# An antibody Fv against a peptidase S26 domain

The binder covered a surface of strands and loops on a peptidase S26 domain-containing protein from Dactylosporangium. Leucine and tryptophan side chains lay there alongside several arginines.

Target sequence: MLDTHALRWLPWLLIRVAGGSMAPALHDGDLLLVRRYRGQPLRVGDIVVLHRPTGPVQLPPGVTVAAGPVPPQRAGRLVKRIAAFEGDDAMVVLGDSPGYDSRLFGPVPVSTTIGIVRRRL

Starting Fv: VH: EVKLVESGGGLVQPGGSLRLACATSGFTFEDSYMSWVRQPPGKALEWLGFIDNKKYGETTEYSASVKGRFTISRDNSQSSLYLQMNTLRAEDSATYYCARMSEEIEPFIDYWGQGTLVTVSA VL: DIVMTQSPSSLAVSAGEKVTMNCKSSQSLQQSNSKYAFLAWYQQKPGQSPKLLIYWATKRYSGVPDRFTGSGSGTDFALTISSVQAEDLAVYYCKQALGPPTFGGGTKLEIK

The two are predicted to dock like this:
């Protein structure tokens, strides 16, 4: 029980990668040293851990989703690379491989950032 | 060669204030995370606080023992770290160390200064 | 805060002997079922400031002699000096970096 509480107060976290969306930079099972986000400047190219968007997926006009691959709307965390900023408060986040990222859910608030990936251990 | 040199220690009455400085050289100061750590005479080390590097906005974190009384700041153009200590108490008497954490070794301290002595007595 | 307890508080050995000193944390210093523990060892020689010896519980810092070995996991850690030298006279501190950093009380090593 204390581990969960202590983790919310720590400046650094260890996060294990699940899946291959960040290949070849990061692979399934990689252990990451992550600096907790507290409003630090973010930059294009940073790899971030973020809260998975929880709202309905919104698609650009004229784009349809084939039946099936829209991921479930449940709590989780993503590891993605910042590709661009939109305005002061939103970021476009992409996997290094095609997949569930801003190509599907659009820009996300900077405030969804949990941490900045420092390095793989 | 990495160097960290603290100054500003001395004798002060309870309730008083002191400002410590740490002059640094031999590394790119603005890229380093910095901490203050103290050691009361004959006792164990106590971490006081942390300041982020320039890239991460120079945000601060403090131990519960000093939060609200002590303020850490840095001047990257002077390669210097500071500790403003207010509302000093007898239990704040200690040697105060400036400490560096390079990006390569985070989250661990890799270099310490020589220390500066602070004595708080009535 | 995470409490760090070191034992013994002091010991004295002859040069060339092997010593082991212990550090126990009030909670696990490992996350995500990994081999990496948020623990470091520092050496403080008389009249000097601390110097980093070991980080991530087992990794020797640059320039640290091979006779220094860090071990342990979870809540139980040890520093071993395989053949003590005269210059190893110091107080040794463990420190956790998982929460707000805290140090152990130190182990004083004396050379007979």
């Amino acid at each position: 029980m204390l581990d969960t509480h202590a983790l919310r107060w720590l400046p650094w976290l260890l996060i294990r990668v699940a899946g291959g969306s960040m290949a070849p930079a990061l692979h399934d099972g990689d252990l990451l040293l992550v600096r907790r986000y507290r409003g630090q400047p973010l930059r294009v190219g940073d790899i971030v851990v973020l809260h998975r968007p929880t709202g309905p997926v919104q698609l650009p006009p004229g784009v349809t989703v084939a039946a099936g691959p829209v991921p479930p709307q449940r709590a989780g965390r993503l590891v993605k690379r910042i590709a661009a900023f939109e305005g002061d408060d939103a970021m476009v986040v992409l996997g290094d491989s095609p997949g569930y990222d801003s190509r599907l859910f659009g820009p996300v608030p900077v405030s969804t950032t949990i941490g900045i990936v420092r390095r793989r251990l | 060669e990495v160097k960290l040199v603290e100054s500003g220690g001395g004798l002060v009455q309870p309730g008083g204030s002191l400002r410590l400085a740490c002059a640094t050289s031999g590394f790119t100061f603005e890229d380093s995370y910095m901490s203050w750590v103290r050691q009361p005479p004959g006792k164990a080390l106590e971490w006081l606080g942390f300041i982020d590097n320039k890239k991460y906005g120079e945000t601060t974190e403090y131990s519960a023992s000093v939060k609200g009384r002590f303020t850490i700041s840095r001047d990257n153009s002077q390669s210097s770290l500071y500790l403003q200590m207010n509302t000093l108490r007898a239990e704040d008497s200690a040697t105060y160390y400036c400490a560096r954490m390079s990006e390569e070794i985070e989250p661990f301290i890799d270099y310490w200064g020589q220390g500066t002595l602070v004595t708080v007595s009535a | 805060d995470i409490v760090m307890t070191q034992s013994p508080s002091s010991l004295a050995v002859s040069a060339g002997e092997k010593v082991t000193m212990n550090c126990k944390s009030s909670q696990s210093l490992q996350q995500s079922n990994s081999k990496y523990a948020f623990l470091a060892w520092y050496q403080q020689k008389p009249g000097q400031s601390p110097k980093l010896l070991i980080y991530w519980a087992t990794k020797r810092y640059s320039g640290v002699p091979d006779r220094f070995t860090g071990s342990g996991s979870g809540t139980d850690f040890a520093l071993t000096i395989s053949s003590v030298q005269a210059e190893d006279l110091a107080v040794y501190y463990c420190k956790q970096a998982l929460g707000p950093p805290t140090f152990g009380g130190g182990t004083k090593l004396e050379i007979k």

Binder residues are marked HC (heavy chain) or LC (light chain), and unmarked residues belong to the target. Numbering is sequential along each chain. All structures and binding outcomes here were predicted computationally, not measured. Each round was compared with the parent, the best design up to that point.

## Round 1: LC W56M and LC G99W

Together, LC W56M and LC G99W were predicted to be deleterious. In the parent, LC Trp56 lay against Leu33 and LC Gly99 only grazed Leu10. The mutant could not be placed reliably on the target, so neither mutation could be singled out. The parent was kept.

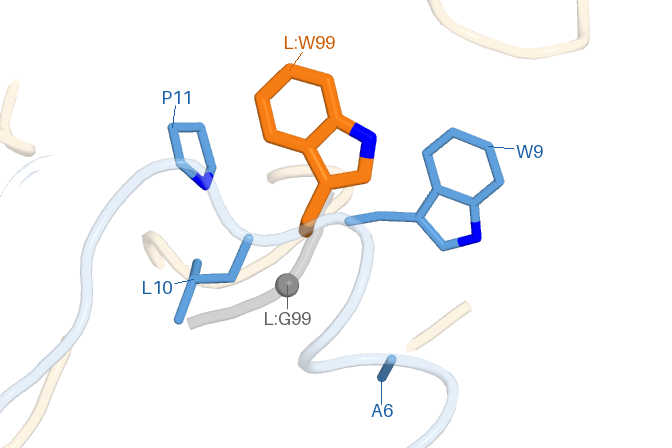
LC G99W near Ala6, Trp9, Leu10 and Pro11, with the old side chain gray, the new one orange and target residues blue. Each close-up shows one of several predicted models, with close polar atoms joined by dashes; the text follows the consensus of the predictions, so the two can differ.

## Round 2: HC P107I

HC P107I ranked lower and was dropped. The proline in CDR-H3 rested on Trp12, while isoleucine reached both Trp12 and Leu33. However, HC Met101 lost Trp12, LC Trp56 lost Leu33, and HC Glu106 lost a backbone hydrogen bond to Arg119. Proline's rigid ring may have held the loop in a shape that suited these neighbors.

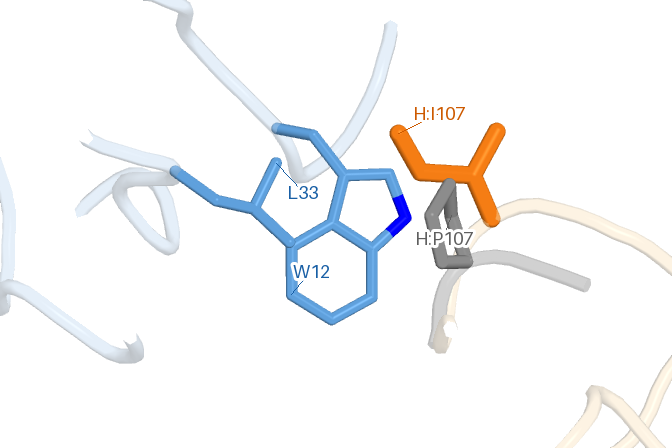
HC P107I with Trp12 and Leu33.

## Round 3: HC Y33D and HC D52E

The combination of HC Y33D and HC D52E was predicted to stabilize the complex and became the parent. In CDR-H1, HC Asp33 traded the tyrosine's contact with Trp12 for a salt bridge to Arg118. In CDR-H2, HC Asp52 had paired only with Arg35, whereas the longer glutamate also reached Arg38 and Arg118 and hydrogen-bonded to Gln40.

HC Thr59 and HC Thr60 gained hydrogen bonds to Arg38, while HC Phe50 lost Trp12 and HC Lys55 stopped lying against Arg43. Better charge complementarity probably outweighed the lost packing, though the credit could not be divided between the mutations.

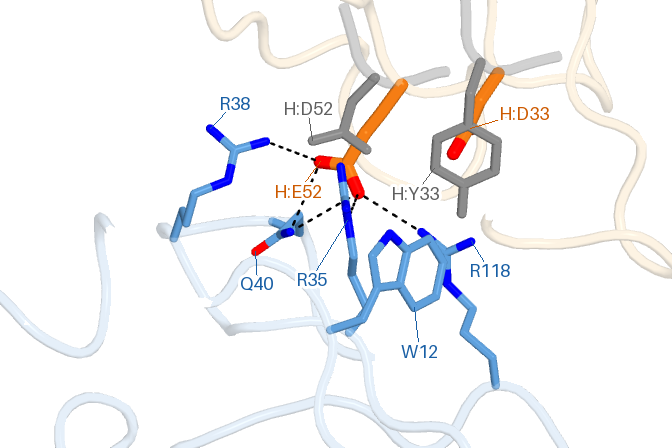
HC Y33D and HC D52E amid Trp12, Arg35, Arg38, Gln40 and Arg118.

## Round 4: LC G99F

LC G99F was inferior by the score and was discarded. Glycine in CDR-L3 had only brushed Trp9 and Pro11, while phenylalanine pressed against both and against Leu10. These added contacts did not explain the decline. Since both aromatic replacements appeared in poorer designs, the loop may have needed glycine's small size or backbone freedom.

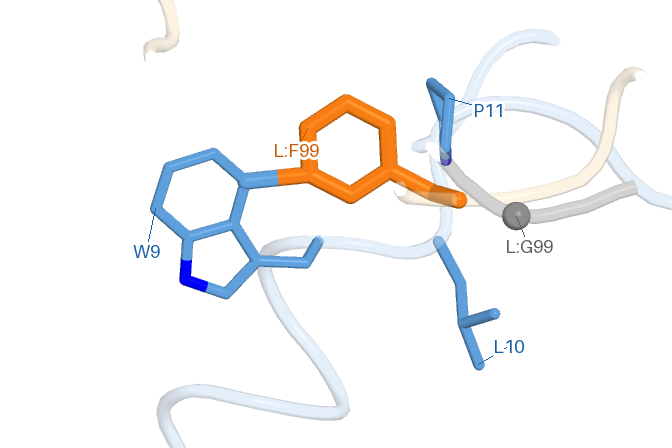
LC G99F beside Trp9, Leu10 and Pro11.

## Round 5: HC K55R

HC K55R was predicted to be beneficial and was carried forward. Arginine retained the lysine's backbone hydrogen bond to Arg43 and added a salt bridge to Asp46, although LC Trp56 lost contact with Leu33. The longer reach of the guanidinium group plausibly gave access to this acidic residue on a largely basic surface.

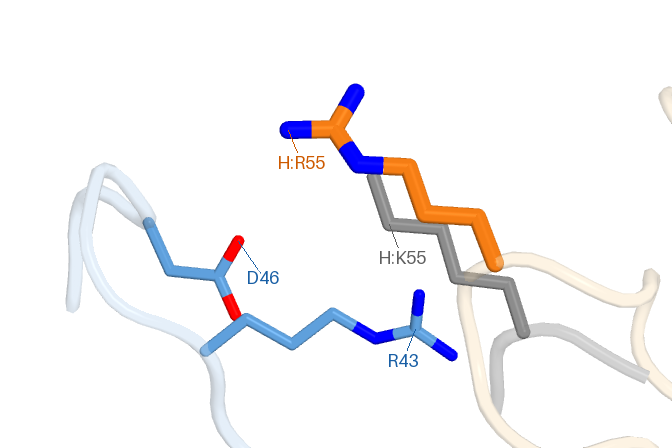
HC K55R with Arg43 and Asp46.

## Round 6: HC F50E

With HC F50E, the design ranked higher and became the parent. The CDR-H2 phenylalanine had lain against Arg35, and glutamate formed a salt bridge with it instead. Elsewhere, HC Glu106 regained a salt bridge to Arg119 and LC Trp56 returned to Leu33. A carboxylate apparently suited Arg35 better than an aromatic ring did.

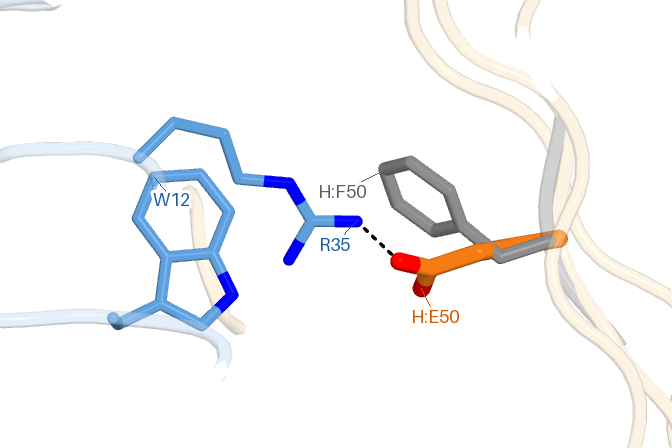
HC F50E near Trp12 and Arg35.

## Round 7: HC E104S and LC S32N

Paired, HC E104S and LC S32N were predicted to be neutral, and the parent stayed. Serine preserved the backbone hydrogen bond that HC Glu104 made to Arg119. In CDR-L1, LC Ser32 had scarcely reached Met1, while asparagine hydrogen-bonded to the backbone of Leu14.

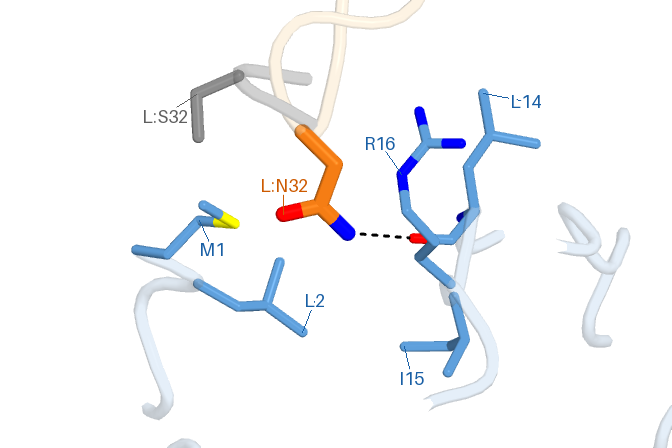
LC S32N near Met1, Leu2, Leu14, Ile15 and Arg16.

## Round 8: LC S32N

Alone, LC S32N ranked level with the parent and was not adopted. A glancing contact with Met1 again gave way to a hydrogen bond with the Leu14 backbone. At the edge of an interface, such a bond may merely replace one with water.

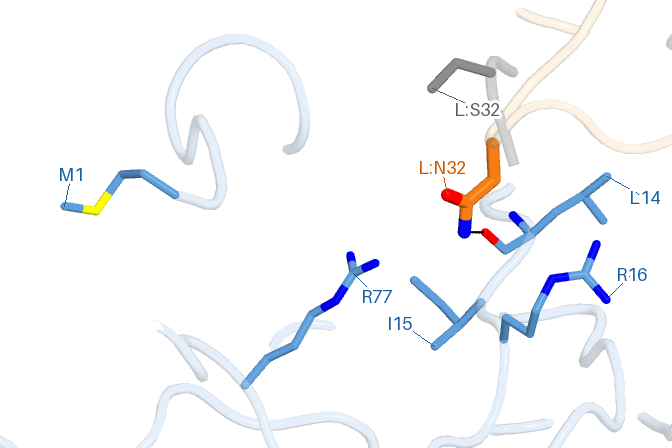
LC S32N with Met1, Leu14, Ile15, Arg16 and Arg77.

## Round 9: HC E104S

HC E104S by itself was also predicted to be neutral and was set aside. Both residues bonded to Arg119 through their backbone, which probably made the side chain dispensable. The two mutations of round 7 had therefore not been masking opposite effects.

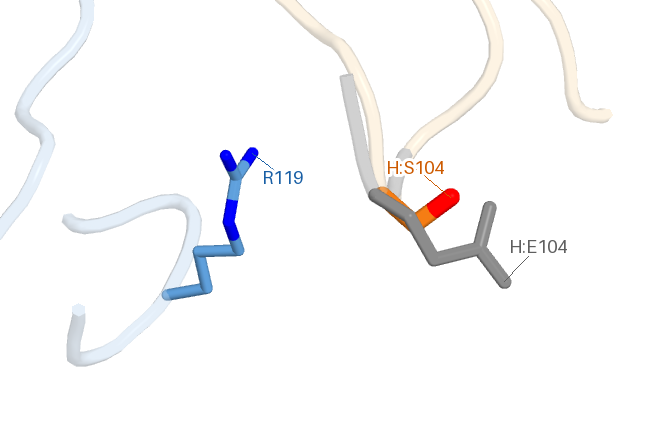
HC E104S beside Arg119.

## Round 10: HC R55K and LC S32G

A design carrying HC R55K and LC S32G was about as likely to bind as the parent, by the model, and did not replace it. Lysine exchanged the arginine's Asp46 salt bridge and packing against Arg43 for a backbone hydrogen bond to Arg43. LC Gly32 made no lasting contact, and LC Leu98 lost Leu10.

This tempered round 5: either arginine's advantage depended on its surroundings, or the glycine offset its loss.

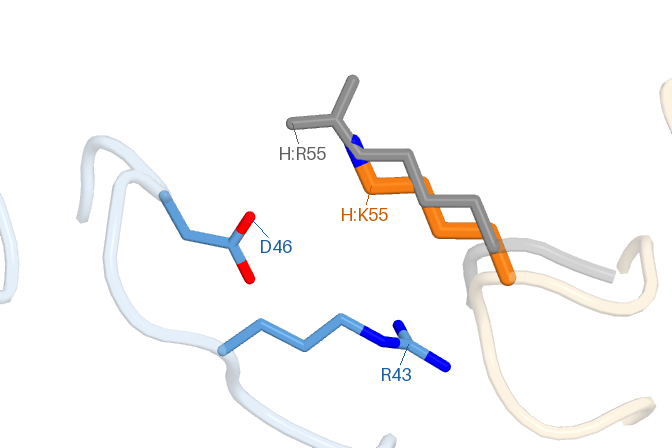
HC R55K with Arg43 and Asp46.

## Round 11: HC R55Y and HC E106Y

HC R55Y with HC E106Y was predicted to destabilize the complex severely and was rejected. HC Tyr55 only skimmed Arg43 and Asp46, forfeiting the salt bridge. HC Tyr106 still lay against Trp12 and Arg118, added Leu33, and hydrogen-bonded to Arg35 and Arg118. Yet the glutamate's salt bridges to Arg118 and Arg119 disappeared, as did its backbone bond to Arg119.

HC Glu103 shifted from Arg119 to a salt bridge with Arg118. Losing charge pairs at both mutated sites was a likely cause of the decline, with each site's share unknown.

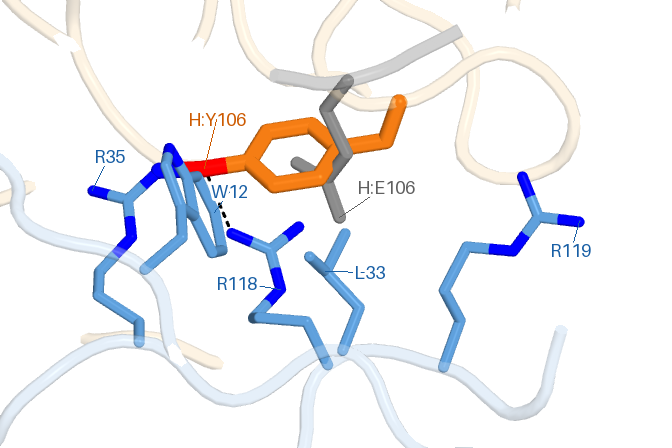
HC E106Y among Trp12, Leu33, Arg35, Arg118 and Arg119.

## Round 12: LC W56D

LC W56D ranked lower, so the tryptophan remained. This CDR-L2 residue had covered Leu33 and Leu121, whereas aspartate formed a salt bridge to Arg119. Meanwhile, HC Glu106 lost its own bridge to Arg119, HC Glu103 lost its backbone bond there, and LC Tyr36 left Leu31. LC Lys59 also came close to the like-charged Arg119. The new acid seemed to displace an existing pairing while sacrificing hydrophobic cover.

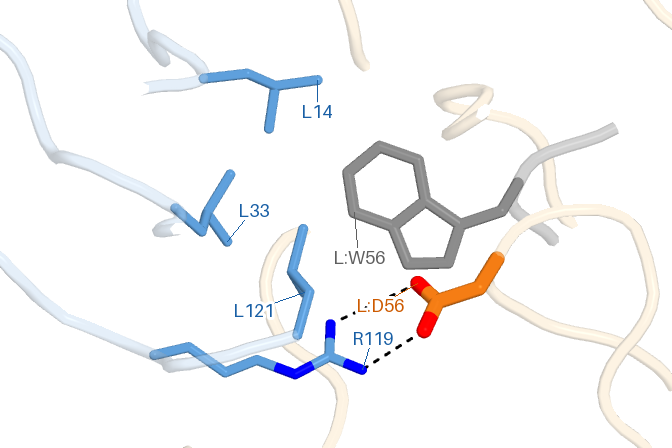
LC W56D near Leu14, Leu33, Arg119 and Leu121.

## Round 13: LC Y36H

LC Y36H was comparable by the score and was not retained. Histidine kept the tyrosine's contacts with Leu31 and Leu121 and added Leu14, while HC Glu106 no longer lay against Arg118. Either flat ring appeared adequate over these leucines.

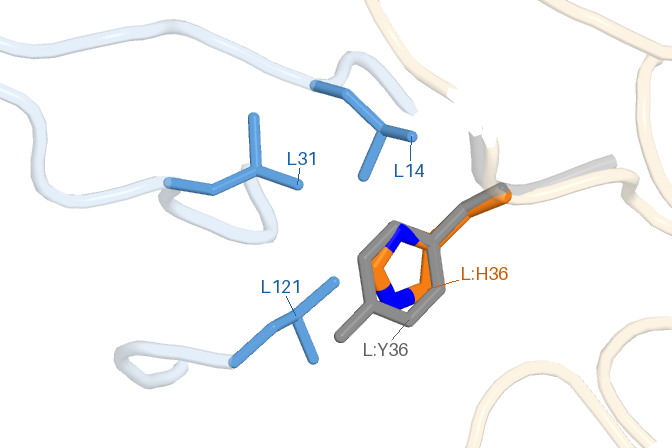
LC Y36H with Leu14, Leu31 and Leu121.

## Round 14: HC E106D

HC E106D was predicted to be neutral, leaving the parent in place. The shorter acid preserved the Trp12 contact, the Arg118 salt bridge and the backbone bond to Arg119. It gave up packing against Arg118 and the salt bridge to Arg119. Set beside round 11, this suggested that charge mattered more than length here.

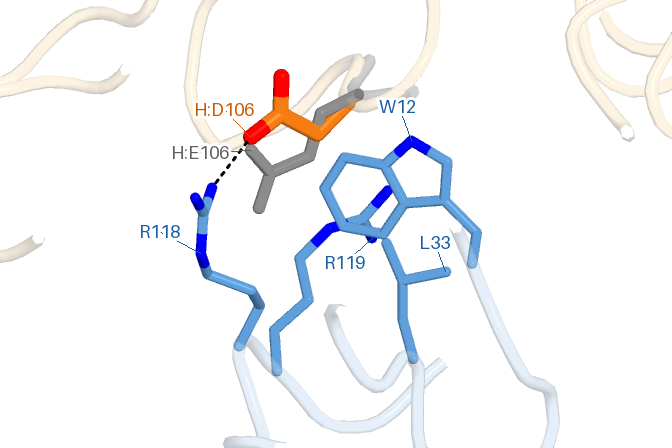
HC E106D with Trp12, Leu33, Arg118 and Arg119.

## Round 15: HC E52T and HC R55S

HC E52T plus HC R55S made the design less likely to bind, by the model, and both were discarded. HC Thr52 hardly reached Arg35, abandoning the glutamate's bonds to Arg35, Arg38, Arg118 and Gln40. HC Ser55 lost the Asp46 salt bridge and only grazed Pro41 and Arg43.

HC Asp33 switched from Arg118 to Arg35, while HC Glu103 and HC Tyr56 bonded to Arg118. This rearrangement apparently could not make up for two long, charged side chains.

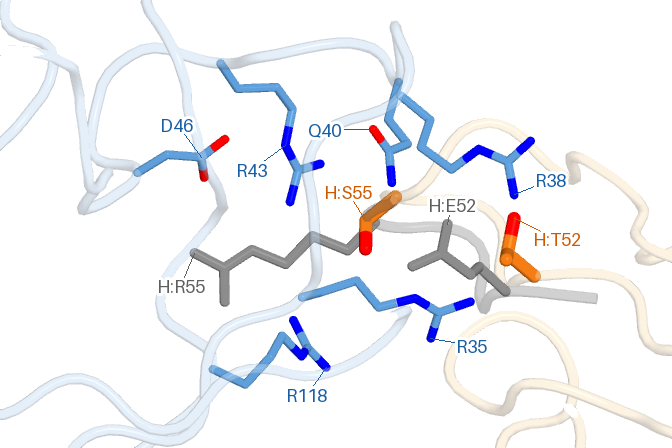
HC E52T and HC R55S amid Arg35, Arg38, Gln40, Arg43, Asp46 and Arg118.

## Round 16: LC S32I

LC S32I ranked alongside the parent and was not taken up. Where serine had just brushed Met1, isoleucine settled against Leu14 and Leu31, and LC Gln31 gained Leu10. With asparagine and glycine also appearing in neutral designs, this position seemed to contribute little.

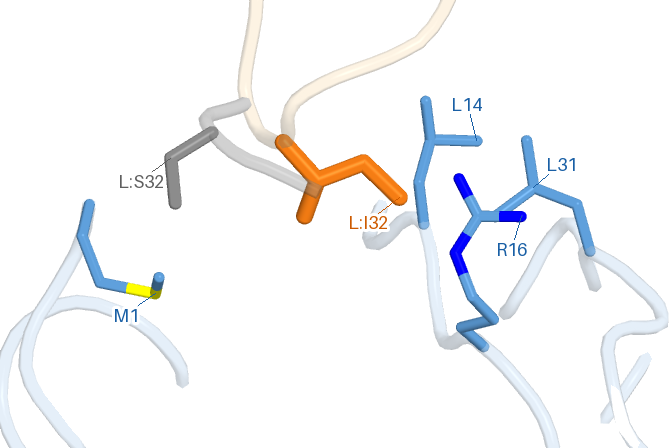
LC S32I near Met1, Leu14, Arg16 and Leu31.

## The final design

The best design was that of round 6, carrying HC Y33D, HC F50E, HC D52E and HC K55R with an unchanged light chain. It ranked far higher than the start, and its interface was predicted with confidence.

Final Fv: VH: EVKLVESGGGLVQPGGSLRLACATSGFTFEDSDMSWVRQPPGKALEWLGEIENKRYGETTEYSASVKGRFTISRDNSQSSLYLQMNTLRAEDSATYYCARMSEEIEPFIDYWGQGTLVTVSA VL: DIVMTQSPSSLAVSAGEKVTMNCKSSQSLQQSNSKYAFLAWYQQKPGQSPKLLIYWATKRYSGVPDRFTGSGSGTDFALTISSVQAEDLAVYYCKQALGPPTFGGGTKLEIK

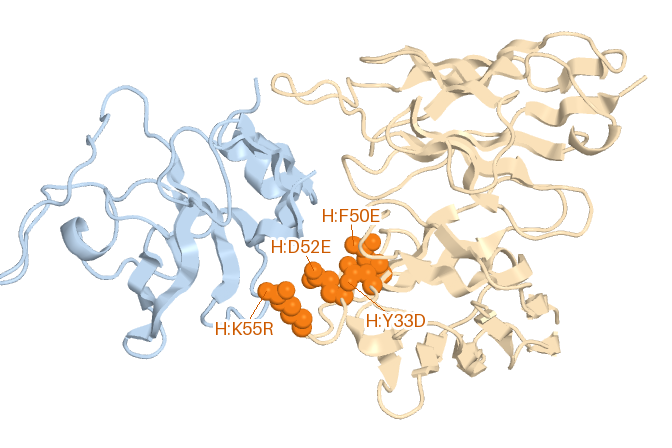
The final complex, with the target pale blue, the binder pale orange and side chains that differ from the start as orange spheres.

## What this target wants from a binder

The predictions favored acids facing the arginines: HC Asp33 at Arg118, HC Glu50 at Arg35, and HC Glu52 spanning both plus Arg38. At HC position 106, either glutamate or aspartate served beside Arg118. A basic residue suited HC position 55, with arginine's edge over lysine depending on context.

Over the hydrophobic patch, they favored rings: HC Pro107 on Trp12, LC Trp56 on Leu33 and Leu121, and tyrosine or histidine at LC position 36. LC position 32 and HC position 104 tolerated the substitutions tried.

The predictions argued against aromatic bulk at LC Gly99, isoleucine at HC Pro107, an acid at LC Trp56, and removing charges in pairs from HC positions 52, 55 and 106. Added contacts alone were a poor guide to predicted binding.